# Designing a minibinder against a CheW-like domain

A phenylalanine, the only aromatic residue at the site, lies on a strand of our target, a CheW-like domain-containing protein from the PVC group of bacteria. The binder is a 94-residue miniprotein.

Target sequence: MAAAEPYILFELAGTAYAVPSAAVERMEMVEHVTPVPNAPGYVDGVVFSRGRVVPAVSLRRRFGFAPTEYGPQTRLIVVSQGDRLVGLIVDSARSFVTIAAGAVQPPPEGLATSGNYLAGVATVADRVVLILDVAEVLKGDGGAAAPEPQRA

Starting binder: MSSKRKYIELKLKDKGEVTVLKINQEEDDDIYNVNIQIKDDDLLFATFVEIDKKLELLDSDDDEIAEEVIEILEEFPEDFLEDFSDNEVIIIEN

This is the structural model for those sequences.
């Protein structure tokens, strides 16, 4: 029997998503994002957070939603994978909930055009929640935040 | 299995019941990143630092709420820091 784990629920364009809290370092307001030349279109730039430069990935753009201006409810969810920190920009952070591992179903394979980012699907209080695979979100083009070291 | 994370339920004077989830401790182990869920879908963040066994607020969505949480946590200092340093156990109050 698998233990239940806490997830941070957030929204993008009215749809509920979640990440395991174990992948999250912290949450911050989105204050100032510095654009980076030649970054992929889904990277809004970088933020300075706790003495570090952290790439700011727009999940709206990553998922193909229309971009919006940052508002008072916009949040930066700083996630880690190995020794990398990446900030995920989301429309709002809603709550945290505990989801049993047995309640997580695999994403539908036939509909996985952008589903590489999904670890699963769950129903929470009669609402469908799309659970992110943080490793996949950061893999591949996730290195766009800092793919090149400084040259001379 | 992933470690279980538990939360602490507190009662604030004006906001009523809130739930505090420790997300992690940062580089120094004295810095705690938390989320505070107020009933009806308000999820706040806060960052606390422990200095000389007292909690200080570094950053938050709402300083008044975060400082009240600190005050309550400091009323029960026994084991609350162990709960925040242990990903599997948080004392549920009330």
């Amino acid at each position: 029997m698998a233990a239940a784990e806490p997830y941070i629920l957030f929204e993008l364009a009215g749809t509920a998503y979640a990440v395991p809290s174990a992948a999250v370092e912290r949450m911050e307001m989105v204050e100032h994002v510095t654009p980076v030349p030649n970054a992929p279109g889904y990277v809004d730039g970088v933020v300075f957070s706790r003495g570090r430069v952290v790439p700011a990935v727009s999940l709206r753009r990553r998922f193909g939603f229309a971009p919006t201006e940052y508002g008072p409810q916009t949040r930066l969810i700083v996630v880690s994978q190995g020794d990398r920190l990446v900030g995920l920009i989301v429309d709002s952070a809603r709550s945290f909930v505990t989801i049993a591992a047995g309640a997580v179903q695999p994403p539908p394979e036939g509909l996985a055009t952008s589903g590489n980012y999904l670890a699963g699907v769950a129903t929470v209080a009669d609402r469908v929640v799309l659970i992110l695979d943080v490793a996949e979100v950061l893999k591949g083009d996730g290195g766009a935040a800092a793919p090149e070291p400084q040259r001379a | 299995m992933s470690s279980k994370r538990k939360y602490i339920e507190l009662k604030l004077k004006d906001k009523g019941e809130v739930t505090v989830l420790k997300i992690n401790q940062e580089e120094d182990d004295d810095i705690y990143n938390v989320n505070i869920q107020i009933k009806d879908d308000d999820l706040l963040f806060a960052t606390f630092v422990e200095i000389d066994k007292k909690l200080e607020l570094l950053d938050s969505d709402d300083d008044e709420i975060a400082e009240e949480v600190i005050e309550i946590l400091e009323e029960f200092p026994e084991d609350f820091l162990e709960d925040f340093s242990d990903n599997e156990v948080i004392i549920i109050e009330n």

All structures and binding changes here are computed, and none is measured in the lab.

That phenylalanine is the target's Phe96. Nearby, target residues Glu25 to Met29 offer both charged and hydrophobic side chains, while Arg50, Arg75 and Arg94 add positive charge. Every mutation is in the binder, and each mutant is compared with the reference, the best design so far.

## Around the target's Arg94 and Phe96

The binder's loop residue Asp41 only grazes the target's Arg94. What does D41E do to binding?

Prediction: Improvement. Glu41 keeps the negative charge and reaches farther, yet still only grazes Arg94. Elsewhere, the binder's Arg5 gains a hydrogen bond to the backbone of target Ser21, so the benefit may be indirect. D41E joins the reference.

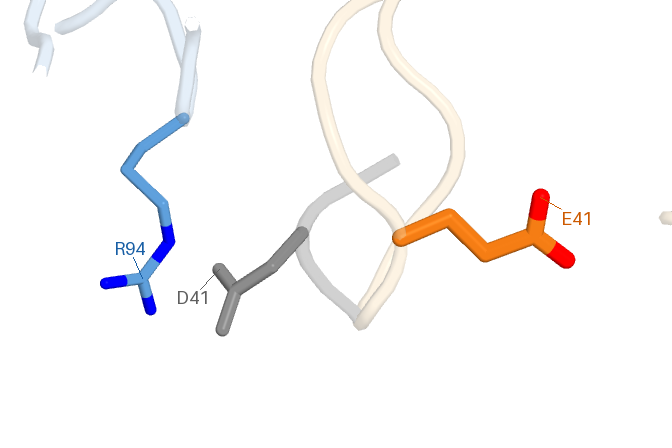
D41E beside Arg94, with the old side chain in gray, the new one in orange and target residues in blue. Only one of the repeated predictions is pictured each time, with dashes for its possible hydrogen bonds; the discussion ignores those that don't recur across predictions.

Leu21, on the binder's second strand, rests against the target's Phe96. Would the binder bind better or worse after L21G?

Prediction: Much worse, apparently. The mutant has no reliable docked position. Glycine removes the hydrophobic side chain and makes the strand more flexible, and either effect could hurt this design. Leu21 stays.

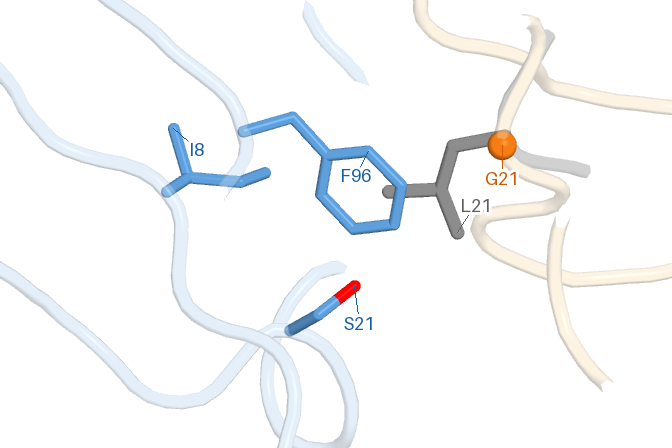
L21G with the target's Ile8, Ser21 and Phe96.

The binder's Glu27 sits in a loop and makes no lasting contact with the target. Would E27K make the binder better?

Prediction: Probably not; it looks unchanged. Lys27 makes no lasting contact either, which probably explains why reversing the charge matters so little. The reference keeps Glu27.

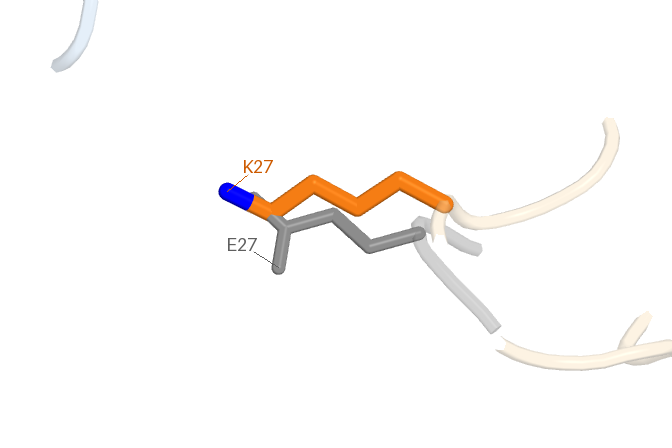
E27K, with no target residue close enough to draw.

## The binder's Leu43, Phe45 and supporting positions

The binder's loop residue Leu43 nestles against target Ile8, Ala93, Ser95 and Phe96, and forms backbone hydrogen bonds with Ala93 and Arg94. Phe45, on its fourth strand, lies against target Met27, Glu28, Met29 and Arg75. Is L43Y/F45Y an upgrade over the reference for binding?

Prediction: No, it's a large downgrade. No convincing complex emerges. Tyrosine may crowd the space around position 43 or bring an unwelcome hydroxyl to the methionines beside 45, but this mutant cannot separate the two. Neither mutation is kept.

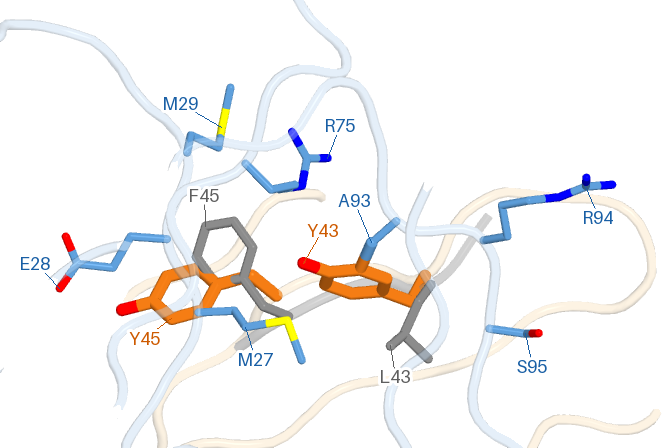
L43Y/F45Y with the target's Met27 to Met29, Arg75 and Ala93 to Ser95.

The binder's Ser3, in a loop, hydrogen-bonds to the backbone of target Ala22, while Leu43 sits against Ile8, Phe96 and their neighbors. Would S3A/L43D be a stronger or a weaker candidate for binding?

Prediction: Far weaker, it seems. The binder's placement becomes uncertain. Aspartate would put a charge on a largely hydrophobic patch, a plausible cause, although alanine also removes the hydroxyl of Ser3. The reference stands.

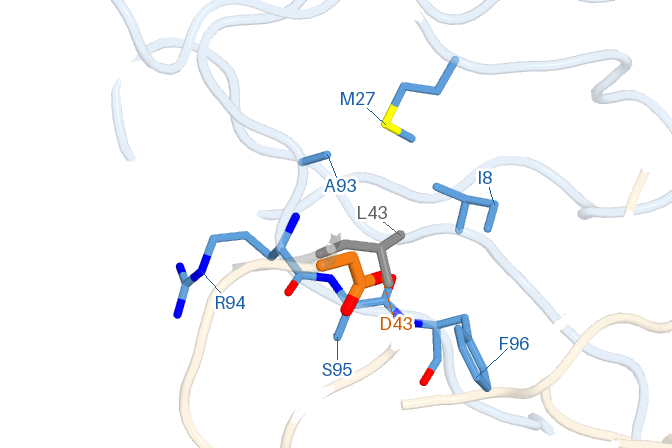
L43D laid onto the earlier design's pose, with the target's Ile8, Met27 and Ala93 to Phe96.

Val20, on the binder's second strand, has no persistent contact with the target. Does V20G give better affinity than the reference has?

Prediction: No, much poorer affinity. The mutant finds no dependable binding mode, and the contacts do not explain why. Valine favors strands and glycine loosens them, so the effect may run through the binder's own fold. Val20 stays.

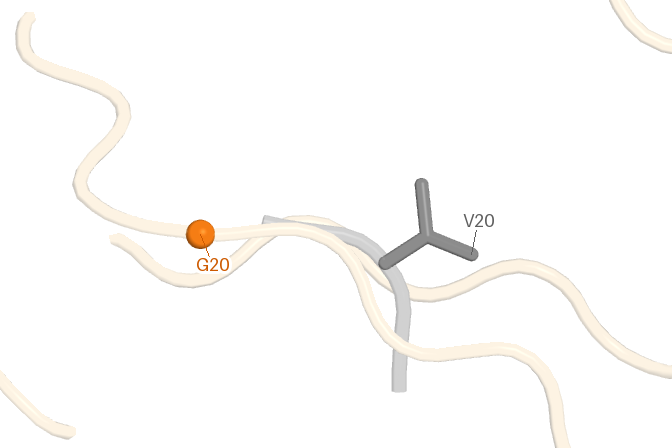
V20G laid onto the earlier design's pose, with no target residue near enough to show.

The binder's loop residue Glu26 forms salt bridges with target Arg26 and Arg50, and Phe45 covers the patch around Met27 and Met29. What verdict describes the effect of E26D/F45L on binding?

Prediction: Decline. The drop is steep, leaving no credible docking. Both mutations keep the chemical class but shrink the side chain. Aspartate may fall short of the arginines, leucine may cover less than the ring does, or both. Neither is carried forward.

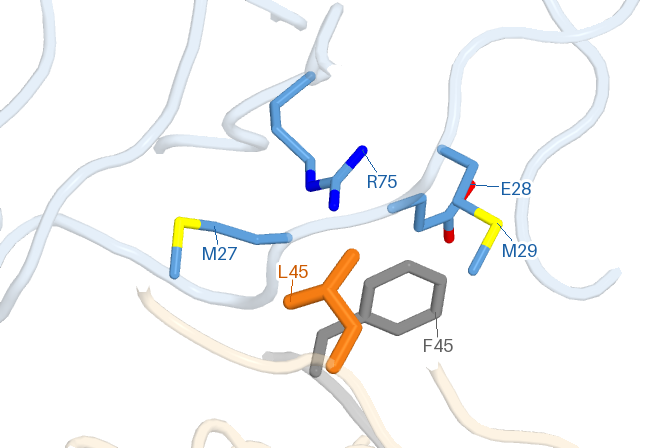
F45L with the target's Met27, Glu28, Met29 and Arg75.

The binder's Asp42, in the loop beside Leu43, leans on target Arg94 and forms a salt bridge with it. Is binding better or worse after D42E?

Prediction: Worse, apparently. Glu42 merely brushes Arg94, and the salt bridge is gone. The binder also loses the Leu43 backbone bond to Ala93, the Arg5 bond to Ser21 and the Phe45 contact with Arg75. The longer side chain probably misplaces the charge and disturbs the loop. Asp42 stays.

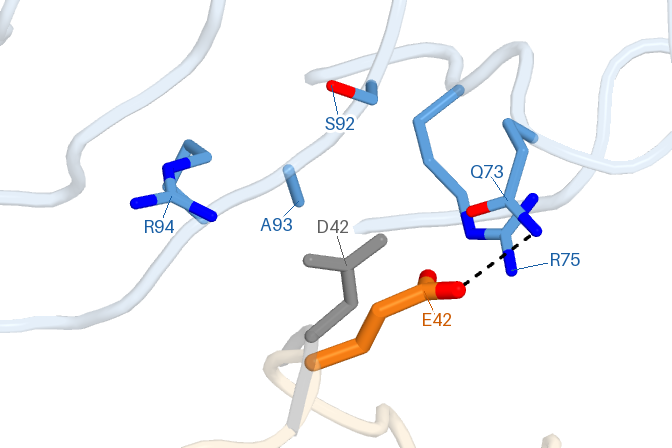
D42E with the target's Gln73, Arg75 and Ser92 to Arg94.

The ring of the binder's Phe45 touches target Met27, Glu28, Met29 and Arg75. Would F45R improve the binder?

Prediction: Probably not; it looks far worse. No trustworthy complex forms. Arginine could in principle pair with Glu28, but it would bring positive charge near the methionines and Arg75. Together with the tyrosine and leucine mutants, this suggests a preference for a flat, nonpolar ring. Phe45 stays.

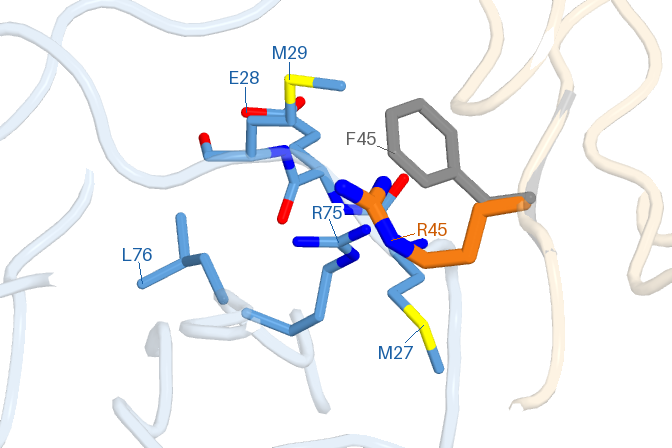
F45R laid onto the earlier design's pose, with the target's Met27 to Met29, Arg75 and Leu76.

## The target's Pro6 and Phe96 face

The binder's loop residue Asn87 rests on target Pro6. Is N87W an upgrade for binding?

Prediction: No, it's a downgrade. Tryptophan often stacks well on proline, but Trp87 holds no stable target contact, and the binder's Phe45 loses touch with Arg75. The bulky ring may not fit where asparagine does. The reference is unchanged.

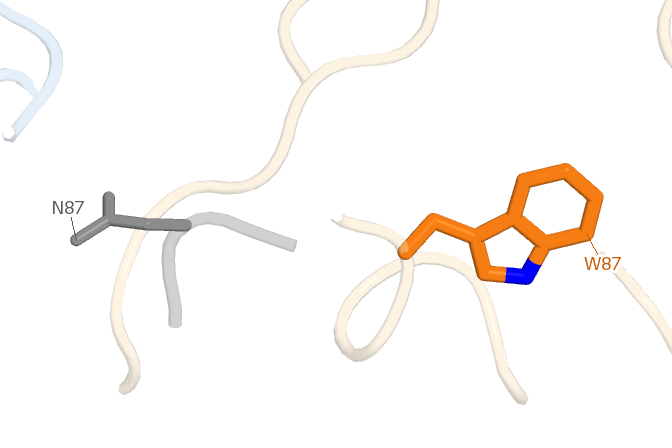
N87W with the old binder laid onto the new pose and no target residue close enough to draw.

Asn35, on the binder's third strand, lightly touches target Ile8, Met27 and Phe96. Does N35V make a stronger or a weaker candidate?

Prediction: Stronger, it seems. Val35 settles against Phe96, while the binder's Leu43 gives up its contact with that ring. A small, strand-favoring hydrophobic residue probably suits these nonpolar neighbors better than an amide does. The reference now carries D41E/N35V.

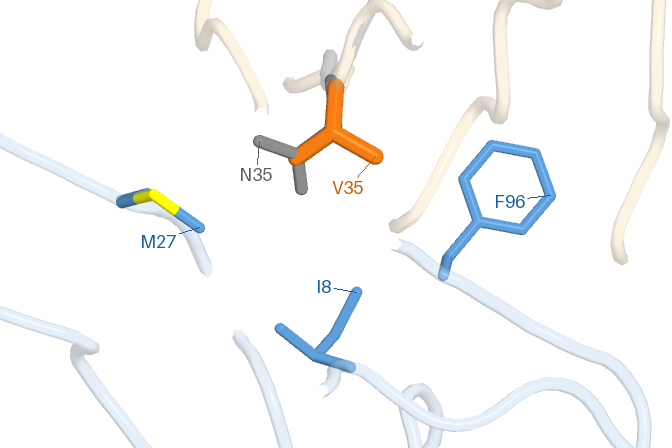
N35V with the target's Ile8, Met27 and Phe96.

With Val35 in place, the binder's Leu21 still lies against target Phe96. Does L21G give better affinity than this reference has?

Prediction: No, poorer affinity, though the loss is milder than before. Gly21 only skims Phe96. The binder's Leu43 gains contact with Arg94 and Phe96 but leaves Ile8, and Arg5 loses its hold on Pro6 and Ser21. Val35 may partly make up for the missing leucine. The mutation is not kept.

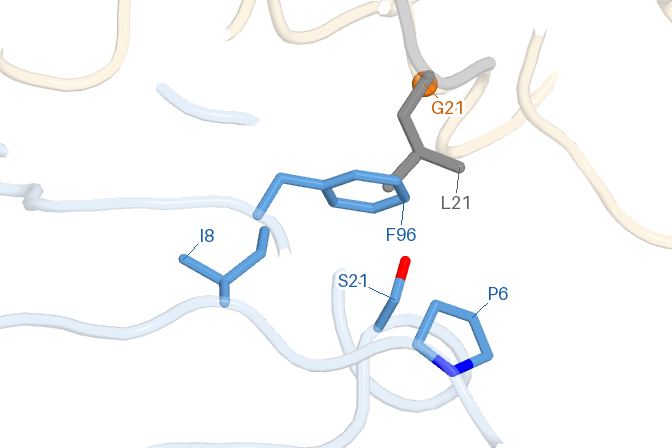
L21G with the target's Pro6, Ile8, Ser21 and Phe96.

Tyr7, on the binder's first strand, contacts target Pro6 and Thr98. Asn24, on its second, lies against target Glu25 and hydrogen-bonds to both its backbone and side chain. How does Y7N/N24Y affect binding?

Prediction: Decline. It is a large one, with no well-defined complex. Losing the ring at 7 could weaken packing, and a ring at 24 could disrupt the hydrogen bonds, but their shares are unknown. The reference stands.

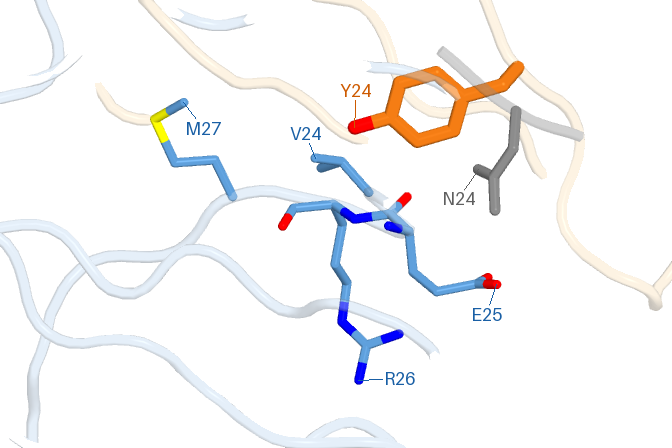
N24Y laid onto the earlier design's pose, with the target's Val24 to Met27.

On the binder's second strand, Val20 has no lasting target contact and Leu21 meets Phe96. Would the binder bind better or worse after V20G/L21G?

Prediction: Better. The binder shifts on the target, and both glycines lightly touch Phe96. Its Lys22 now hydrogen-bonds to the backbone of target Ser21 and Val24, and Arg5 forms a salt bridge with Glu5. In exchange, Arg5 loses its bond to Ser21, Thr19 leaves Phe96, and Asn24 loses its bond to the Glu25 side chain.

Each glycine alone lowers predicted binding, although V20G alone was tested only before N35V. Together they may let the strand rearrange and bring Lys22 into play. Both join the reference.

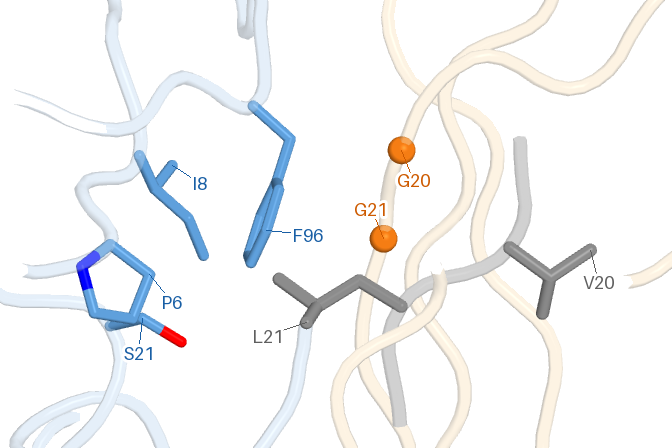
V20G/L21G with the target's Pro6, Ile8, Ser21 and Phe96.

## The target's Arg94 and Ser21

The binder's Asp42 still forms a salt bridge with target Arg94. Glu88, on its sixth strand, touches and hydrogen-bonds to target Ser21. Would D42E/E88T make the binder better?

Prediction: Probably not; it looks worse. Glu42 touches Arg94 without a salt bridge, the shorter Thr88 has no steady contact, and the binder's Leu43 loses its backbone bond to Arg94. This echoes D42E alone, though E88T may contribute. Neither is kept.

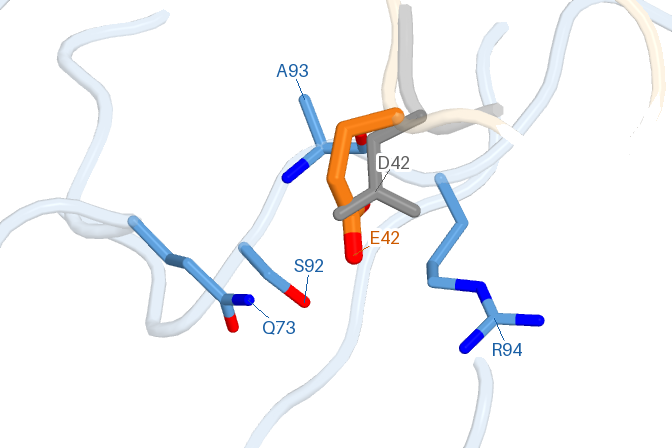
D42E with the target's Gln73 and Ser92 to Arg94.

## What the target wants

The best design is V20G/L21G/N35V/D41E. It is predicted to bind far better than the start, with a confidently modelled interface.

Final binder: MSSKRKYIELKLKDKGEVTGGKINQEEDDDIYNVVIQIKDEDLLFATFVEIDKKLELLDSDDDEIAEEVIEILEEFPEDFLEDFSDNEVIIIEN

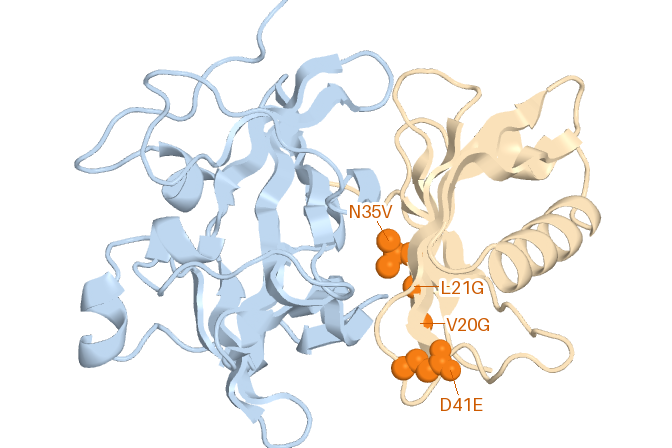
The final complex, with the target in pale blue, the binder in pale orange and side chains that differ from the start as orange spheres.

The predictions favor nonpolar side chains over the target's Met27, Met29 and Phe96. In the final model, the binder's Phe45 covers the methionines, Val35 rests on Met27, Ile90 meets Pro6 and Phe96, and Leu43 spans Met27 and Ala93 to Phe96. Leu43 is never mutated alone, so its case is less firm.

Around that patch, they favor acids of the right length facing the target's arginines: Asp42 for Arg94, Glu26 for Arg26 and Arg50, and Asp61 for Arg75. Only position 42 is tested alone. Glutamate is preferred at 41, for unclear reasons. Polar binder residues complete the interface, with Lys22, Asn24, Asn33 and Gln37 bonding to target backbone, Thr47 to Arg50, Glu88 to Ser21 and Arg5 to Glu5.

The predictions argue against arginine at binder position 45, glutamate at 42 and tryptophan at 87, and more tentatively against bulk or charge at 43. They also disfavor a lone glycine at 20 or 21, while favoring the pair in a binder that carries Val35.